User: What chemical problem does this site on a Bacillota NAD(P)-dependent oxidoreductase pose for a nanobody?

Target: MMKIGFIGVGVMGKGMVKNLCKANYDVSIYTRTKDKVLDILDQVTWCDSIKECVKDKDIIMTMVGFPKDVEEVYFESDGIIENVNPNSILIDFTTSTPCLSQKIYKICKDKQIFSLDAPVSGEILVH

Starting nanobody: EVQLVESGGGLVQAGGSLRLSCVASGIDISDSALAWYRQPPGNERDWVATIQDDRIMYADSVKGRFTVSRDNAKNTLYLQMNSLEPEDTATYYCWDAMQLIWGQGTLVTVSS

Predicted structure:
Amino acid sequence: MMKIGFIGVGVMGKGMVKNLCKANYDVSIYTRTKDKVLDILDQVTWCDSIKECVKDKDIIMTMVGFPKDVEEVYFESDGIIENVNPNSILIDFTTSTPCLSQKIYKICKDKQIFSLDAPVSGEILVH
Amino acid sequence: EVQLVESGGGLVQAGGSLRLSCVASGIDISDSALAWYRQPPGNERDWVATIQDDRIMYADSVKGRFTVSRDNAKNTLYLQMNSLEPEDTATYYCWDAMQLIWGQGTLVTVSS
Repeated sequence: MMKIGFIGVGVMGKGMVKNLCKANYDVSIYTRTKDKVLDILDQVTWCDSIKECVKDKDIIMTMVGFPKDVEEVYFESDGIIENVNPNSILIDFTTSTPCLSQKIYKICKDKQIFSLDAPVSGEILVH
Repeated sequence: EVQLVESGGGLVQAGGSLRLSCVASGIDISDSALAWYRQPPGNERDWVATIQDDRIMYADSVKGRFTVSRDNAKNTLYLQMNSLEPEDTATYYCWDAMQLIWGQGTLVTVSS
């Protein structure tokens, strides 16, 4: 069973998490507002931090609000880049700028971390 | 429409070799990160290797014995498996990160 760390469970992120659970992924989540995800807590593993959420995962998915939020969750010292396992694949579903996407790719490549940008418009969501 | 189809599995003696293929359709593998996983009988799927661009990473258990390559013109991912041992017995799966899609798998059985 593929293990997913999902960061940023707002309105769109919650929908994606529910679909991933239906597809039998092992989903762990981190989000700032636990009250908004109480209805799915029996389907996921709730994490208190990004570090906990990315530990021992095959895939790390992000669906946060704005480009500055993407920078924060990726590049801060308690963020994804400093804590992710080398074999993990990072996939950002956030609507980021092309410049930020290129920055993430270059930093990940230099650190031997696999990363992809995915379209926000969801044509590739698991069914 | 998007598919990954593995082939090349079979029965092989310990110490032998097999080459697995994963043919993709509906996607361009040159734009993606692709991985091999394997599921031993009665066990969870284990990561084997990942390739993106010119970077390849292997699980410690297969380093030096397995080689990943791809042919972008044929849209095909390969896994060359050498020095096979009974512990390598598993169904081998190709996986695409861009589409989050699995192949159907190909069974490899390594007999002693």

Advisor: The nanobody must cover hydrophobic side chains, including the target's I59, M61, I89, F114 and L116, while satisfying nearby polar groups such as N87, Y105 and exposed backbone. Every structure and binding outcome here comes from computation, with nothing measured. Numbering runs sequentially along each chain, without an antibody scheme.

User: The first step is R55M in the nanobody's CDR2. The arginine lies against the target's F114 and hydrogen-bonds to the I113 backbone. What happens?

Advisor: Computed binding goes up, and the mutation is kept. Methionine gives up the hydrogen bond but touches target Q112 and F114, while binder M98 picks up target A118. A flexible, nonpolar chain probably suits the edge of that aromatic ring.

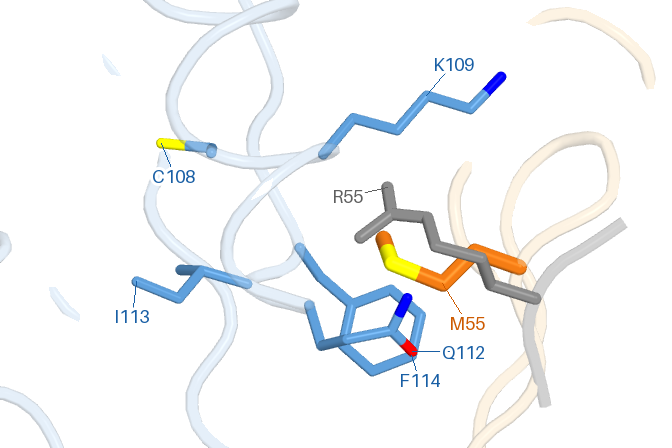
R55M near target Q112, I113 and F114, with the old side chain gray, the new one orange and target residues blue. Dashes in these pictures mark polar contacts in a single prediction; the text follows the consensus of the predictions, so the two can differ.

User: What about T50Y with Q52V in CDR2? T50 touches target I89 and F114, while Q52 touches F114 and hydrogen-bonds to the S115 backbone.

Advisor: The pair ranks far worse than the best design so far, with no reliable binding pose. Tyrosine may crowd the strands, and valine's side chain cannot hydrogen-bond, but either could be responsible.

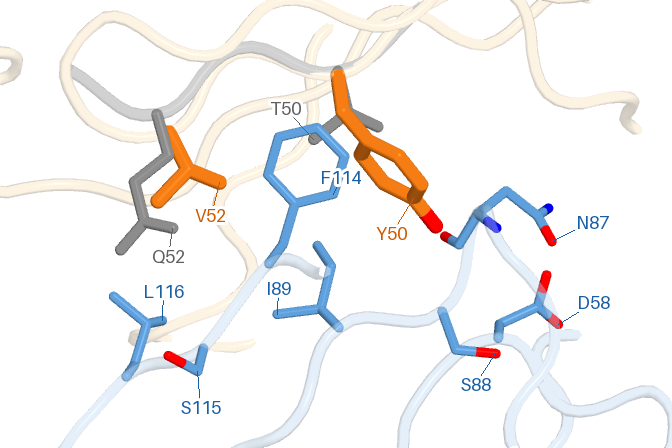
T50Y and Q52V, overlaid on the earlier pose, near target I89, F114 and S115.

User: And M55Q with Q99Y? M55 rests on target Q112 and F114; Q99, in CDR3, grazes S121 and I124.

Advisor: This ranks worse. Q55 retains only F114, while Y99 meets target V120 and I124. The polar amide may pack less well than methionine, though the mutations cannot be separated.

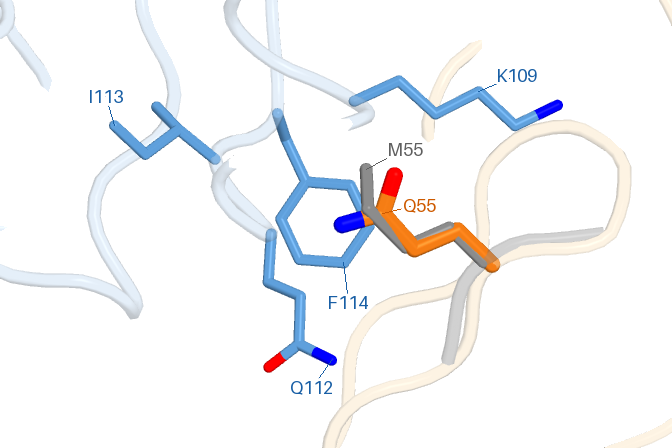
M55Q beside target Q112 and F114.

User: How do A33P and M57F fare? CDR1's A33 touches target L116, and CDR2's M57 spans P86, N87, Q112 and F114.

Advisor: Computed binding falls sharply. P33 still touches L116, but F57 loses P86 and N87. Binder M55 trades Q112 for K109, and M98 leaves A118. The bulky ring or proline's constrained backbone could be shifting the loops.

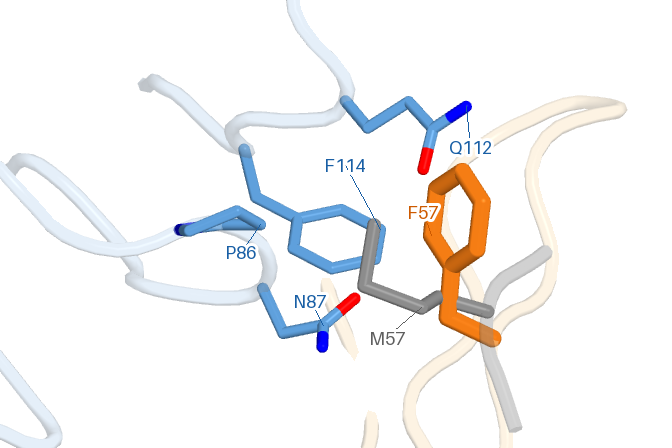
M57F among target P86, N87, Q112 and F114.

User: What does I51F do? This CDR2 isoleucine only brushes target F114.

Advisor: It ranks worse, with the same faint contact. The interface offers no explanation; the ring might disturb the nanobody's own packing.

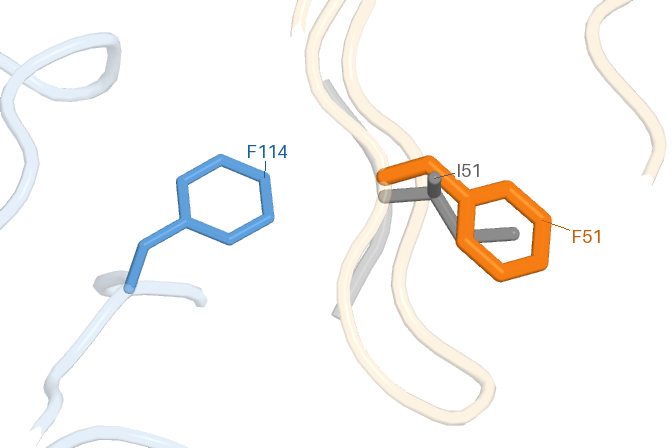
I51F near target F114.

User: Next is A97T in CDR3, where alanine sits against target I89.

Advisor: The variant ranks far worse, and the prediction settles on no dependable pose. A branched, polar side chain probably fits poorly against this hydrophobic strand.

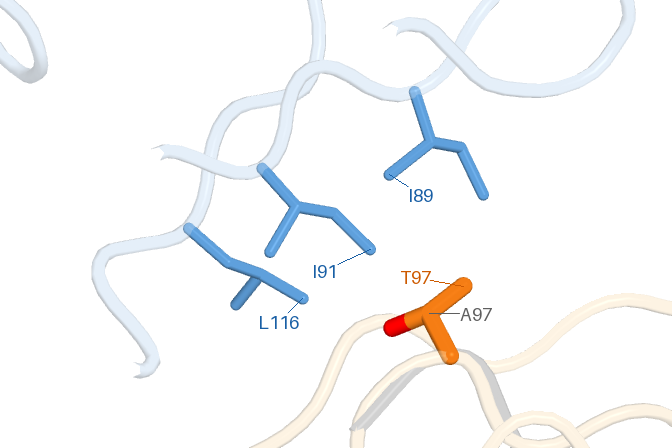
A97T near target I89, I91 and L116.

User: What about S32Y with M57V? CDR1's S32 grazes target L116, while M57 covers P86, N87, Q112 and F114.

Advisor: Computed binding drops a long way. Y32 finds no consistent partner and V57 keeps only F114, although binder M55 gains K109 and M98 gains L116. Either mutation could account for the drop.

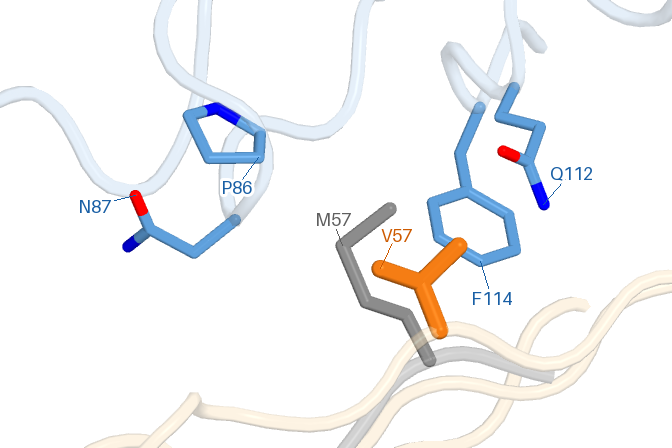
M57V near target P86, N87, Q112 and F114.

User: And D53E in CDR2? The aspartate hydrogen-bonds to target Y105.

Advisor: The ranking is about level, so D53 stays. Glutamate keeps that bond and forms a salt bridge with target K109, but binder M98 loses its A118 contact and its backbone hydrogen bond to S121. Gain and loss may cancel.

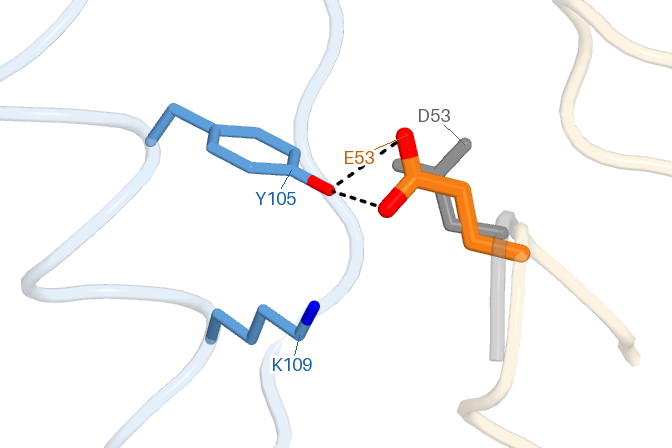
D53E with target Y105 and K109.

User: The next step pairs A33V with I56T. A33 touches target L116, and CDR2's I56 is barely within reach of F114.

Advisor: Computed binding goes up, and both join M55 in the best design so far. V33 contacts target I89, F114 and L116, while T56 remains peripheral and binder M98 loses A118. Valine plausibly fills a hydrophobic gap, though its effect is not isolated.

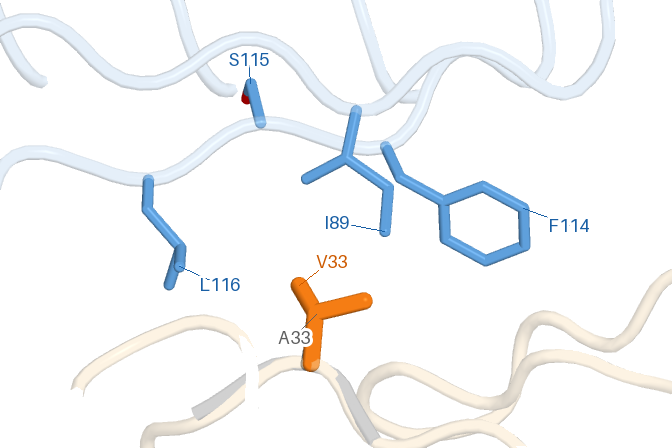
A33V among target I89, F114 and L116.

User: How about S32R with I51L? S32 skims target L116, and I51 skims F114.

Advisor: Together they rank worse. R32 has no lasting contact, L51 still skims F114, and binder M98 regains A118. These contacts leave the decline unexplained.

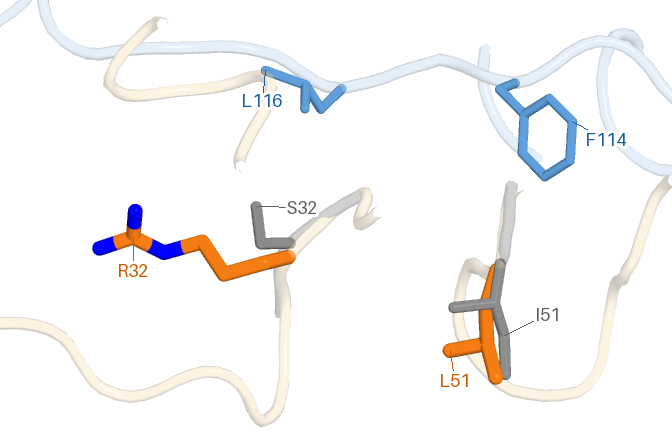
S32R and I51L near target F114 and L116.

User: What does D53E do on this newer background, where D53 still hydrogen-bonds to target Y105?

Advisor: Computed binding is essentially unchanged, and aspartate remains. E53 again holds Y105 and pairs with K109, this time with no loss elsewhere. Perhaps water competes so well for these charges that the bridge adds little.

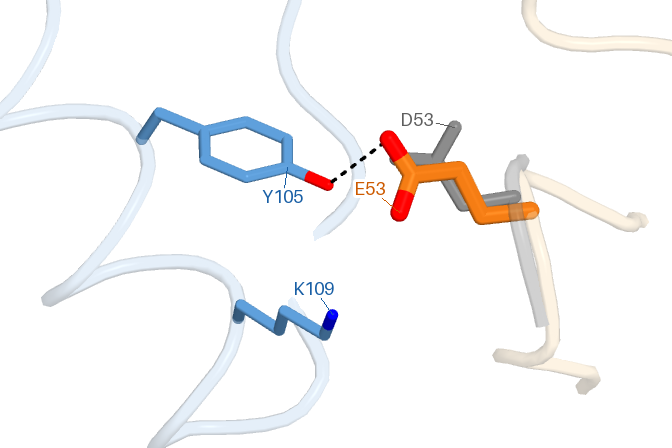
D53E beside target Y105 and K109.

User: And V33L? Valine nestles against target I89, F114 and L116.

Advisor: Computed binding goes down. Leucine touches the same residues, and binder M55 gains K109. The space probably accommodates a compact side chain better than a longer one.

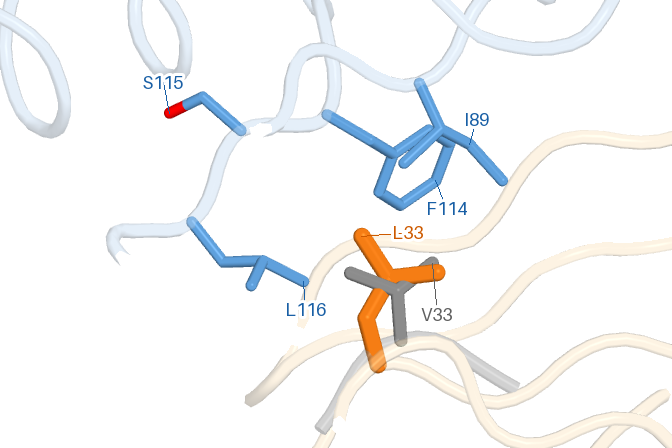
V33L against target I89, F114 and L116.

User: What comes of T50H with A97V? T50 contacts target F114, and A97 contacts I89.

Advisor: They rank far worse. Yet H50 adds target N87 and I89, V97 adds I59, I91 and L116, and binder M98 meets L116. The extra contacts may reflect crowding. That would fit the earlier enlargements at these positions, although only A97T is tested alone.

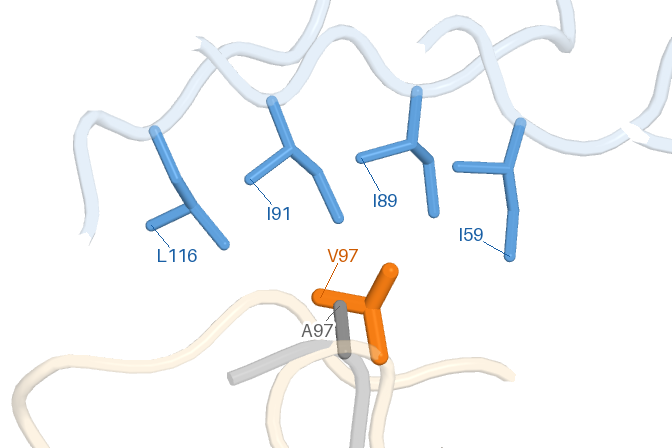
A97V among target I59, I89, I91 and L116.

User: Now S32N with L100Y. S32 lightly touches target L116, while CDR3's L100 lies on M61 and I124.

Advisor: There is a large fall in computed binding. N32 makes no stable contact, and Y100 keeps M61 but swaps I124 for I91, F93 and L125. Tyrosine may be too bulky or polar there, but every variant replacing S32 also ranks worse, so the cause is uncertain.

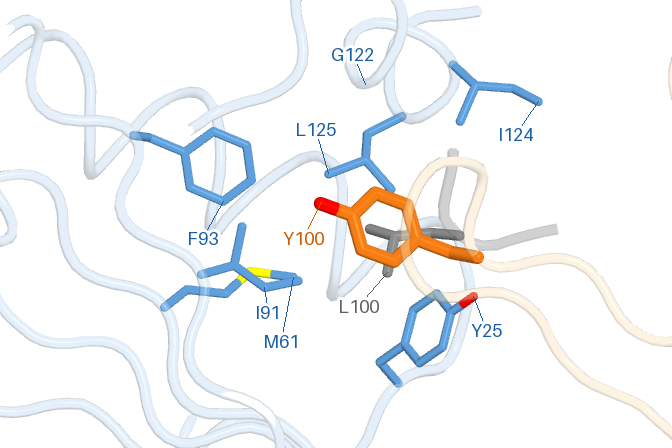
L100Y near target M61, I91, F93 and L125.

User: What about M57G? Methionine here leans on target P86, N87 and F114.

Advisor: It ranks better and becomes the best design so far. Glycine only grazes N87, Q112 and F114, but its neighbours gain: binder Q52 reaches Y105, M55 reaches K109, and the T56 backbone hydrogen-bonds to Q112. Removing the side chain seems to let CDR2 settle closer.

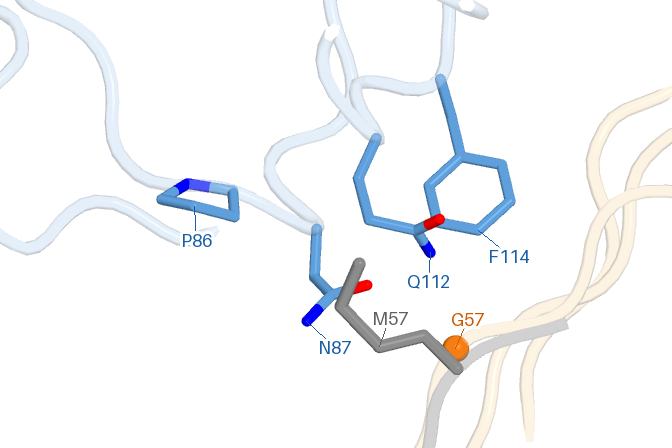
M57G near target P86, N87, Q112 and F114.

User: And G57V, replacing those light contacts with target N87, Q112 and F114?

Advisor: Computed binding declines. Valine touches F114, but binder T56 loses its bond to Q112 and M98 leaves L116. A new hydrogen bond from the binder's L100 backbone to target Y25 apparently does not compensate. This supports the idea that CDR2 needs room or flexibility here.

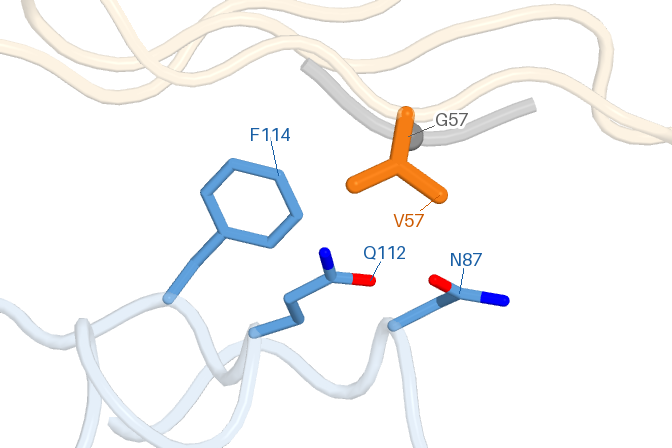
G57V near target N87, Q112 and F114.

User: How does CDR3 take M98R with Q99Y? M98 touches target L116 and bonds to S121 through its backbone; Q99 brushes S121 and I124.

Advisor: The rank hardly moves, and neither is kept. R98 retains L116 and hydrogen-bonds to the target's D117 backbone instead of S121, while Y99 just grazes I124 and L125. One polar contact may simply substitute for another.

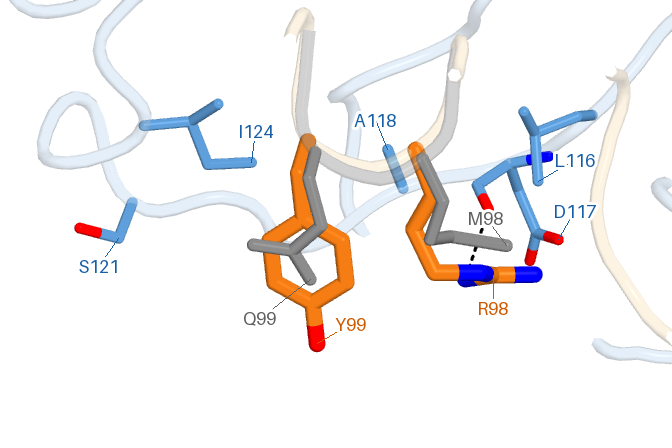
M98R and Q99Y near target L116, D117, S121 and I124.

User: What about G57L with A97G? G57 skims target N87, Q112 and F114, and A97 now only skims I89, I91 and L116.

Advisor: This combination ranks worse. L57 rests on P86, N87 and F114, and G97 loses I89. Binder Q52, M55 and T56 give up the contacts gained with G57. Leucine probably props the loop away again, though A97G may contribute.

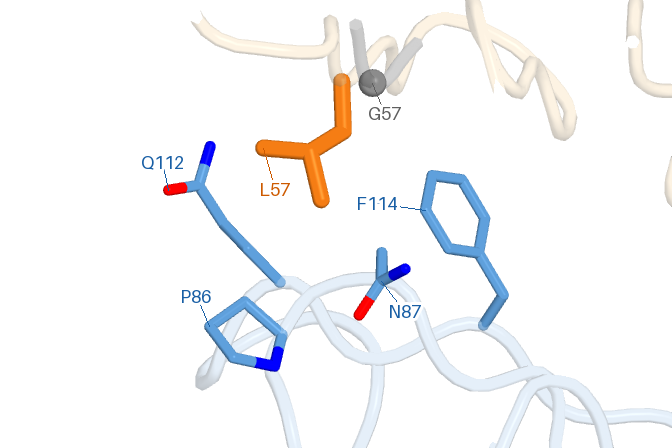
G57L beside target P86, N87, Q112 and F114.

User: Which design is best overall?

Advisor: The one carrying A33V, R55M, I56T and M57G. It ranks far better than the start, and its interface is predicted with confidence.

Final nanobody: EVQLVESGGGLVQAGGSLRLSCVASGIDISDSVLAWYRQPPGNERDWVATIQDDMTGYADSVKGRFTVSRDNAKNTLYLQMNSLEPEDTATYYCWDAMQLIWGQGTLVTVSS

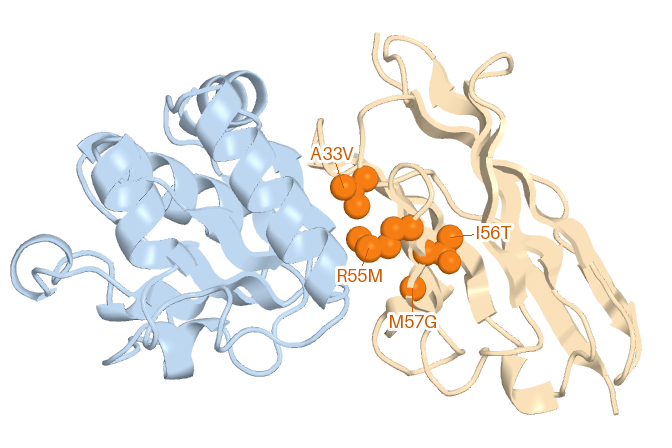
The final complex, with the target pale blue, the binder pale orange and side chains that differ from the start as orange spheres.

User: So what does this target want from a binder?

Advisor: The predictions favor close-fitting hydrophobic cover. Binder V33 meets target I89, F114 and L116, W95 covers M2, I59 and I89, M98 touches L116, and L100 meets M61 and L125. Framework Y37 and W102 also contact target M2, and W47 contacts N87, though these aromatics and W95 are never varied.

In CDR2, they favor a small T50 and a flexible, nonpolar M55 against target F114, with glycine at 57. Polar contacts run alongside: binder Q52 bonds to the S115 backbone, D53 to Y105 and the T56 backbone to Q112, while D54 pairs with K109. Either acid serves at 53.

The predictions disfavor leucine at 33, phenylalanine at 51, a side chain at 57 and threonine at 97. Mostly on evidence from paired mutations, they also argue against added bulk at 32, 50, 97 and 100. Here, extra contacts alone do not mean stronger predicted binding.